Target, a CBM2 domain-containing protein: MAVYSVVNSWSGGFQGSVEVMNHGTSPLNGWAVQWKPGTGTTIGSAWNGALTKGSDGSVTVRNVDHNRVINPDGSVTFGFTATSSGNNFPVGTIGCVG

Starting nanobody: QVQLQESGGGLVQAGGSLRLSCAVSGSTSNIYYMGWYRQAPGKQREFVASIHQYGGTSYRDSVKGRFTISRDNAKNTVYLQMNSLKPEDTAVYYCNARSRASSNDTEAQKYWGQGTQVTVSS

Co-folded model of the target and the binder:
């Protein structure tokens, strides 16, 4: 499960943080978070995760080597920047694959 | 500092309902996650339900469709409505909050309540 929050916002952009949590009973070995930003929002960069942008407007952030494993009750956080012509990205929960 | 105080636990027969409350006080502006966890005797603590600051929710599979997490912003309180209770739901239920320590910080600060006992008899 991935939980999004806004760390900082300004005119034309914001900084987001995503906590990727293992709510299961077994270790996750590798993770990815995928979502489709709203119209007028563009993801710029990411850290603590590997960003890939799809041709359909979707974005994916995958684990890096050092944060690949998430034990039960554990989590990993990655951050990103975005440009937006409106309000902050409004999704409270983002689907993840692990 | 964030303080969490649970209430609403008790003894109920299987099939019954309870509503847990978690009153939140202190520096609440940076809280991005509220969750309910539970721990039965001799078992590890496990996730039950969560609500994000923007309204998204998530549930453990075994409670999905039976439990509902919600928030009343006017009362600074998070609720867990528990319907169709089963004996396997018996546990101490804990409220959890997560806040950002600072801008650009990758570490969350985690806060826990004292827990409230839920006992479901067969």
């Amino acid at each position: 499960m991935a939980v999004y929050s806004v760390v900082n916002s300004w005119s034309g952009g914001f900084q987001g943080s995503v906590e990727v949590m293992n709510h299961g009973t077994s270790p996750l070995n590798g993770w990815a978070v995928q979502w489709k930003p709203g119209t007028g929002t563009t993801i710029g960069s990411a850290w603590n995760g590997a960003l890939t942008k799809g041709s359909d407007g979707s974005v994916t952030v995958r684990n890096v080597d050092h944060n690949r494993v998430i034990n039960p009750d554990g989590s990993v956080t990655f951050g990103f920047t975005a440009t937006s012509s409106g309000n902050n990205f409004p999704v409270g929960t983002i689907g993840c694959v692990g | 500092q964030v303080q969490l105080q649970e209430s609403g636990g008790g003894l109920v027969q299987a099939g019954g309902s309870l509503r847990l409350s978690c009153a939140v006080s202190g520096s609440t502006s940076n809280i991005y996650y509220m969750g309910w966890y539970r721990q039965a005797p001799g078992k590890q603590r496990e996730f039950v339900a969560s609500i994000h600051q923007y309204g998204g929710t998530s549930y453990r599979d075994s409670v999905k469709g039976r439990f509902t997490i919600s928030r009343d912003n006017a009362k600074n309180t998070v609720y867990l409505q528990m319907n169709s209770l089963k004996p396997e739901d018996t546990a101490v239920y804990y409220c959890n909050a997560r806040s950002r320590a600072s801008s650009n910080d990758t570490e969350a600060q985690k806060y826990w309540g004292q827990g409230t006992q839920v006992t479901v008899s067969s």

The site centres on the target's strands, including Val3, Ser5, Val7, Glu19, Met21 and Thr77, with neighbouring loops. The binder meets it with all three complementarity-determining regions (CDRs) and part of its framework. Residues are numbered sequentially along each chain, not by an antibody scheme. All structures and changes in binding come from computation, not experiment.

## T106H

Thr106, in the binder's CDR3, hydrogen-bonds through its backbone to the target's Thr77. With histidine there, predicted binding is essentially unchanged, and the starting design remains the running best. The bond persists, as might be expected of a main-chain contact.

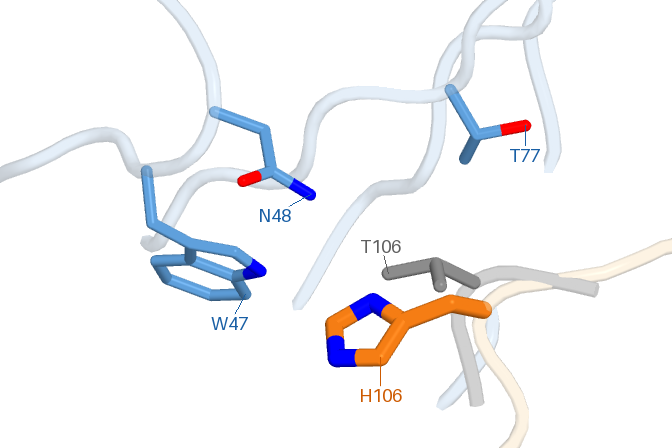
T106H beside the target's Trp47, Asn48 and Thr77, with the old side chain gray, the new one orange and target residues blue. These views use one predicted model apiece and draw its polar contacts as dashes; the text goes by what most predictions agree on, which may be fewer bonds.

## N104D

Asn104 of CDR3 only grazes the target's Gln15. Aspartate brings neither a predicted gain nor a loss and is not kept. Its contact is equally faint, so the added charge probably has little to act on.

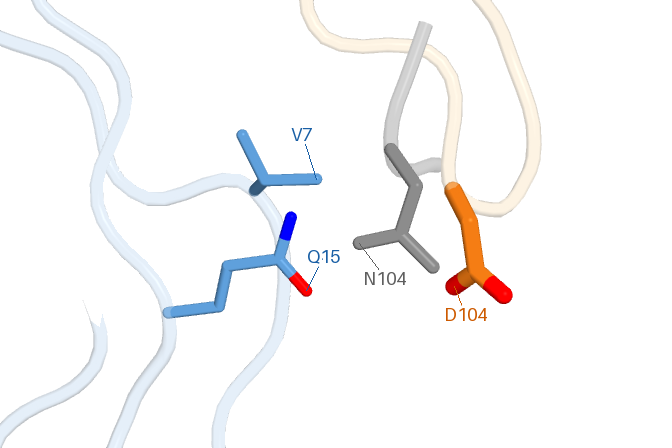
N104D with the target's Val7 and Gln15.

## H52T

In CDR2, His52 lies against the target's Val3, Tyr4 and Gly92 and hydrogen-bonds to the backbone of the latter two. Threonine gives a predicted gain, and this variant becomes the running best. Thr52 merely brushes Val3, so its contacts do not explain the result; a smaller residue may let neighbouring side chains settle better.

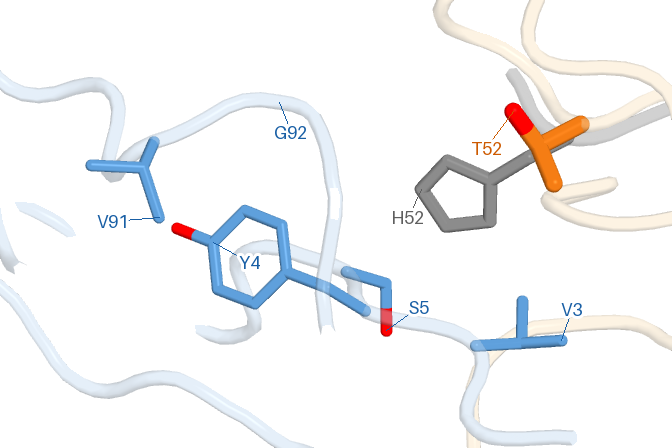
H52T with the target's Val3, Tyr4, Ser5, Val91 and Gly92.

## Y54L

Tyr54, also in CDR2, rests on the target's Tyr4 and Phe89. Leucine leaves the prediction level, so tyrosine stays. Leu54 retains only Tyr4, while binder Ser58 leaves the target's Met1 and binder Thr106 regains its backbone bond to Thr77. These shifts may offset one another.

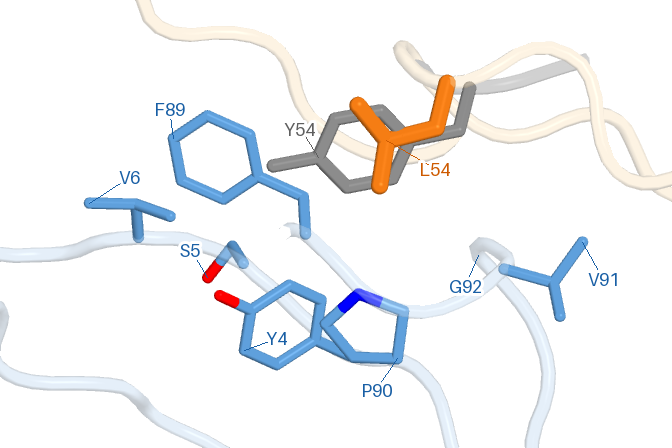
Y54L with the target's Tyr4 to Val6 and Phe89 to Gly92.

## Y32E

Tyr32 of CDR1 covers the target's Val3 and Ser5 and hydrogen-bonds to Glu19. Glutamate causes a large predicted loss and is discarded. The complex cannot be modelled reliably, but removing the ring and setting a negative charge near Glu19 are both plausible causes.

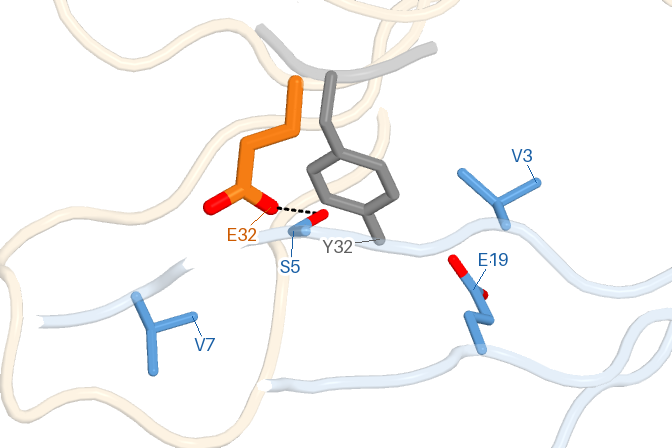
Y32E with the target's Val3, Ser5, Val7 and Glu19.

## Y32W

Tryptophan next replaces the same tyrosine over Val3, Ser5 and Glu19. The predicted loss is again large, and Tyr32 stays. No dependable binding geometry emerges. Aromatic character is evidently insufficient: the indole may be too bulky, and it lacks the hydroxyl suited to Glu19.

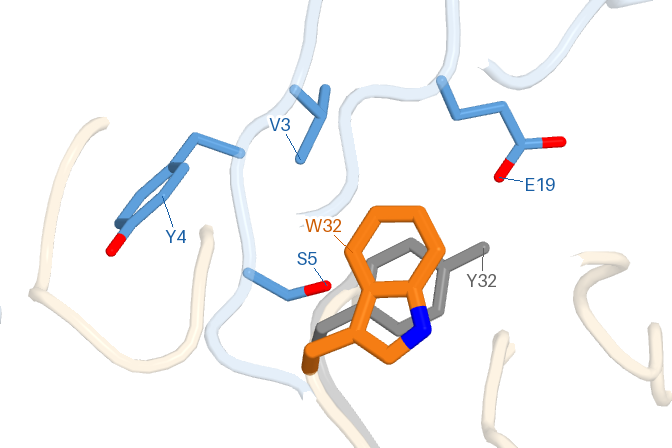
Y32W with the target's Val3, Tyr4, Ser5 and Glu19.

## Y32R

Arginine puts a positive charge where Tyr32 bonds to the target's Glu19. The result is a predicted loss, milder than the previous two, and it is set aside. The binder's placement is uncertain. Binder Arg98 already pairs with Glu19, so a second cation may be poorly accommodated.

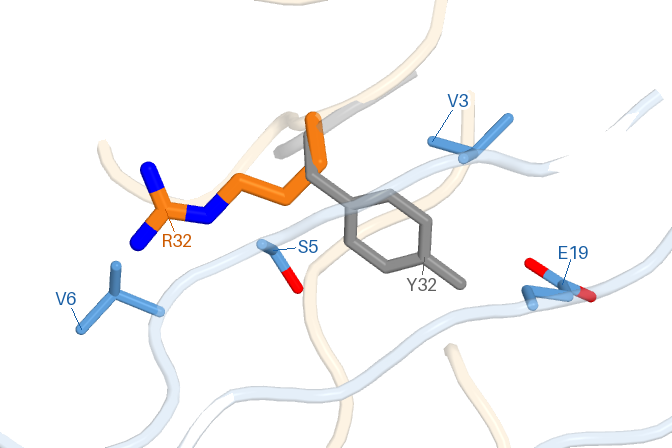
Y32R with the target's Val3, Ser5, Val6 and Glu19.

## R100Y/T106I/A108V

Three CDR3 residues change together. In the running best, Arg100 lies on the target's Val7 and bonds to the Val6 backbone, while Thr106 and Ala108 scarcely reach the target's Asn48 and Glu19, respectively. A predicted gain makes this variant the running best.

Tyr100 keeps the Val7 contact, Ile106 packs against Trp47, Thr77 and Phe78, and Val108 settles on Glu19. Greater burial of nonpolar surface is a likely reason, although no single substitution can be credited.

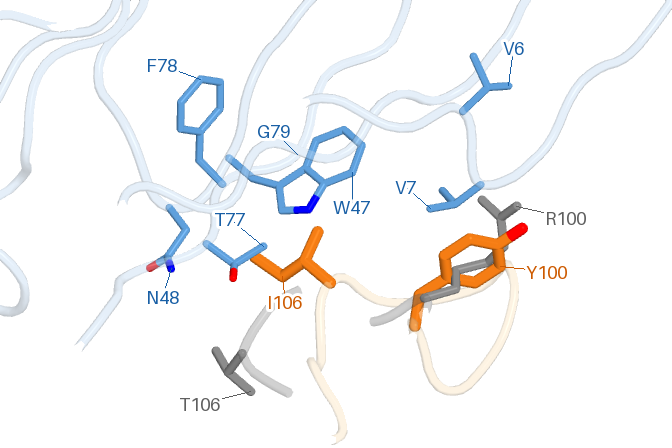
R100Y/T106I with the target's Val6, Val7, Trp47, Asn48, Thr77, Phe78 and Gly79.

## Y100L

Leucine now replaces the binder's Tyr100, which sits on the target's Val7. Predicted binding holds steady, and tyrosine is retained. Leu100 makes the same contact, suggesting that an aliphatic side chain covers this valine about as well as a ring.

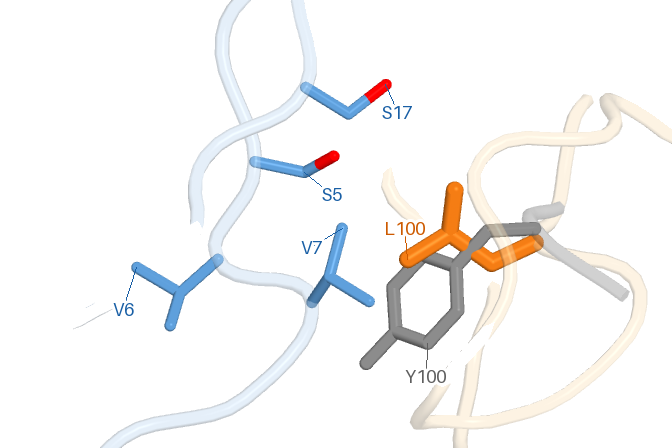
Y100L with the target's Ser5, Val6, Val7 and Ser17.

## Y32N

Asparagine takes the place of Tyr32, still on the target's Val3 and Ser5 and bonded to Glu19. The prediction shows no appreciable change, and the running best stands.

Asn32 hydrogen-bonds to Ser5, and binder Tyr33 adds contacts with the target's Met1 and His23, including a hydrogen bond to the latter. Meanwhile binder Arg45 loses its salt bridge to Asp73, and Tyr100 leaves Val7. A ring is therefore dispensable here: the position seems to accept neutral hydrogen-bonding residues no larger than tyrosine.

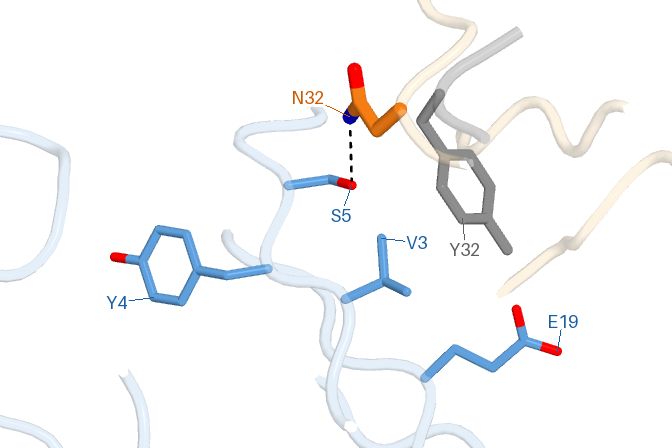
Y32N with the target's Val3, Tyr4, Ser5 and Glu19.

## Y33R

The neighbouring CDR1 residue, Tyr33, packs against the target's Val3 and Met21. Arginine produces a large predicted loss and is dropped. No trustworthy model of the complex results, but a charged group probably suits this hydrophobic patch poorly.

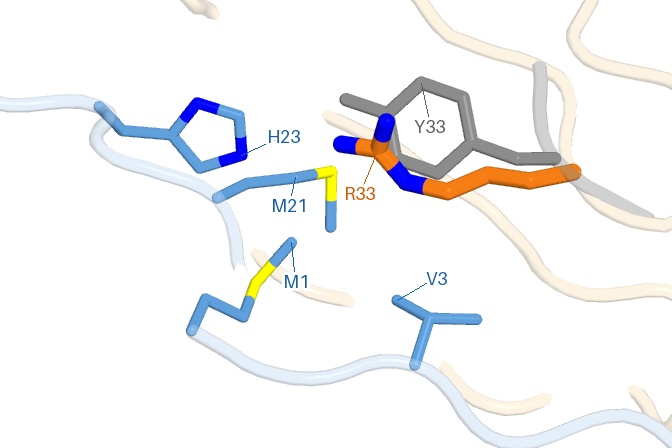
Y33R with the target's Met1, Val3, Met21 and His23.

## Y33K

Lysine is substituted for the same ring over Val3 and Met21. Here too the predicted loss is large, so Tyr33 stays. The binding geometry is again unresolved. Both cations remove a ring and add a charge, so the two effects cannot be separated.

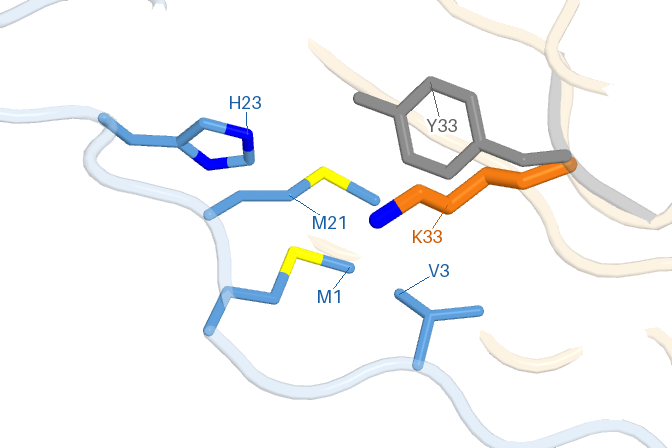
Y33K laid onto the earlier design's pose, with the target's Met1, Val3, Met21 and His23.

## T52Y/Y54S/Y100S

Before these substitutions, binder Thr52 skims the target's Val3, Tyr54 rests on Tyr4, and Tyr100 covers Val7. Together they incur a large predicted loss, and none is kept.

Tyr52 reaches Val3 and Thr93, but Ser54 only grazes Gly92, Ser100 hardly meets Ser5 and Val6, and binder Ser58 leaves Met1. Since leucine is tolerated at both 54 and 100, serine may be too small to cover the target there. Renewed bulk at 52 could also contribute.

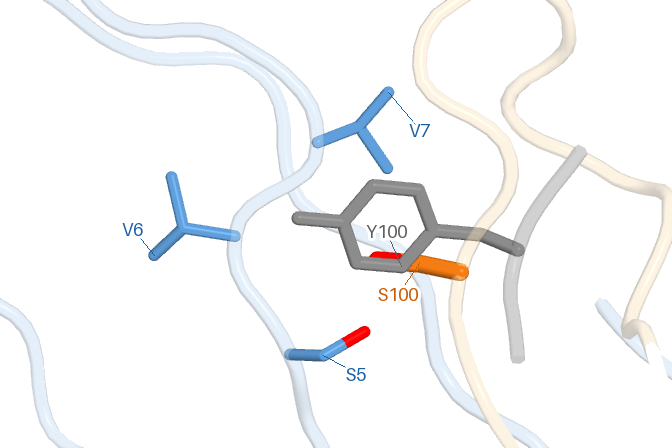
Y100S with the target's Ser5, Val6 and Val7.

## A101L

Ala101 of CDR3 has no consistent contact with the target. Leucine is predicted to be neutral and is not adopted. It likewise finds no partner, so its extra surface probably goes unused, and binder Val108 slips off Glu19.

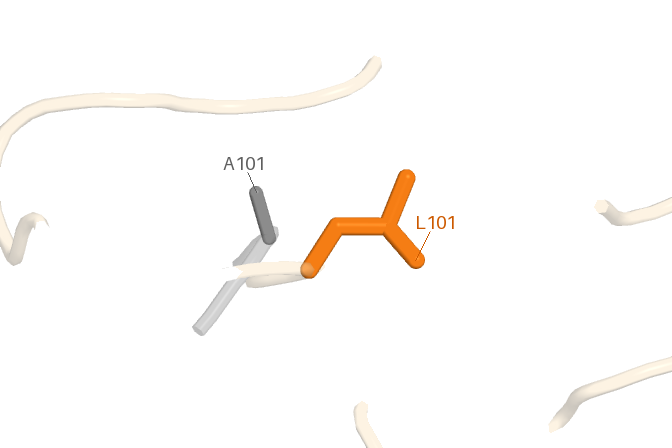
A101L, with no target residue near enough to draw.

## K110H

Late in CDR3, Lys110 hydrogen-bonds to the target's Ser75. A large predicted loss follows its replacement by histidine, and lysine stays. The variant cannot be placed with confidence. Histidine is shorter and mostly uncharged, so lysine's reach or charge may matter.

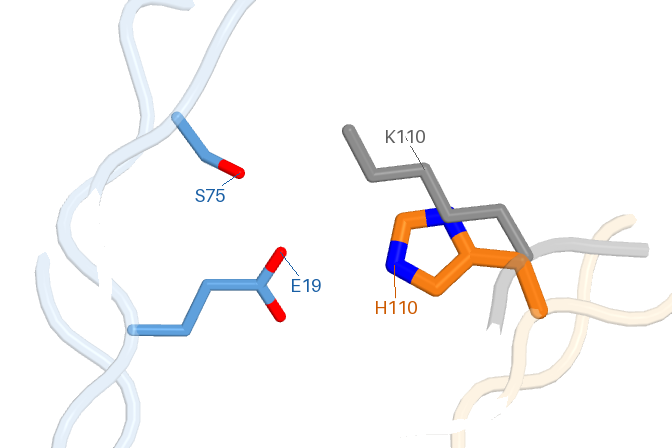
K110H with the target's Glu19 and Ser75.

## G56V

Gly56 in CDR2 makes no lasting contact with the target. Valine yields a predicted gain and joins the running best. Val56 also stays clear of the target, but binder Tyr54 acquires a hydrogen bond to the target's Val6 backbone. Restricting a flexible glycine may help position the loop.

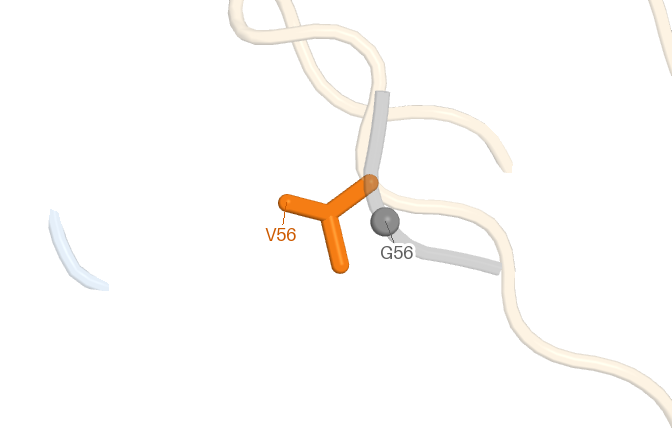
G56V, with no target residue near enough to draw.

## S99T

Ser99 of CDR3 also lacks a stable target contact. With threonine comes a predicted gain, and the substitution is carried forward. Thr99 finds no steady partner, and binder Tyr37 loses a hydrogen bond to the target's His23, so the contacts offer no explanation. The branched side chain may stiffen the loop.

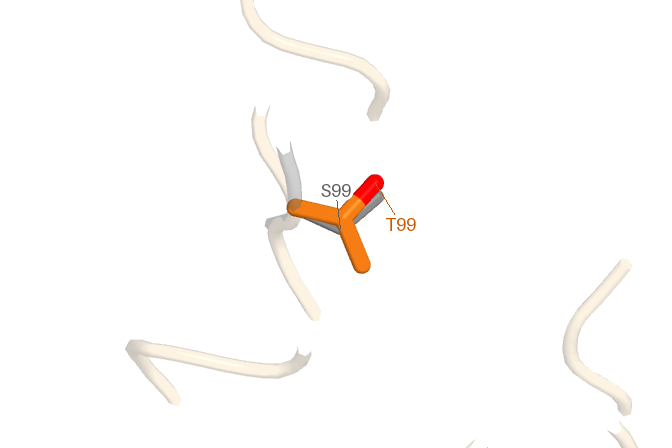
S99T, with no target residue near enough to draw.

## The resulting design

The best design overall carries H52T/G56V/S99T/R100Y/T106I/A108V and shows a large predicted gain over the start, with a confidently modelled interface.

Final nanobody: QVQLQESGGGLVQAGGSLRLSCAVSGSTSNIYYMGWYRQAPGKQREFVASITQYGVTSYRDSVKGRFTISRDNAKNTVYLQMNSLKPEDTAVYYCNARTYASSNDIEVQKYWGQGTQVTVSS

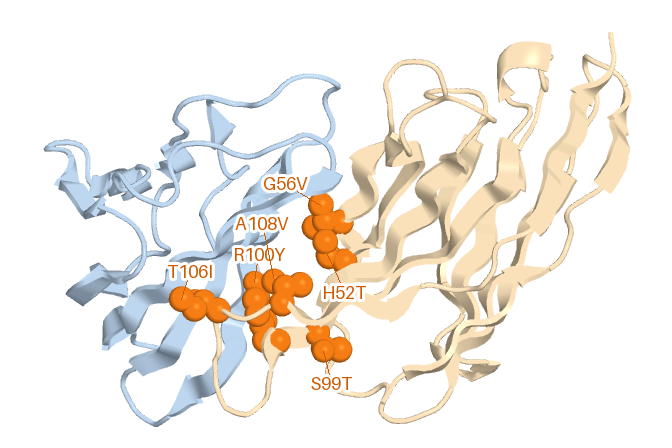
The whole final complex, with the target pale blue, the binder pale orange and side chains that differ from the start as orange spheres.

The predictions favor covering the target's exposed hydrophobic residues while satisfying the polar groups among them. Binder Tyr33 covers Met1, Val3 and Met21, and Tyr32 spans Val3 and Glu19, although asparagine serves comparably at 32. Positions 54 and 100, near the target's Phe89 and Val7 respectively, accept tyrosine or leucine. Ile106 against Trp47 and Phe78, and Val108 against Glu19, belong to a jointly favorable set.

Around these, the final model pairs binder Arg98 with Glu19, Arg45 with Asp73, Asp105 with Gln15 and Ser17, and Phe47 with His23, though none of these binder residues is varied. The predictions also favor keeping Lys110, despite its Ser75 bond not featuring in the final model, and placing small branched residues at 52, 56 and 99, where the benefit appears indirect. They disfavor charge or tryptophan at 32, cations at 33, histidine at 110, and tyrosine at 52 combined with serines at 54 and 100.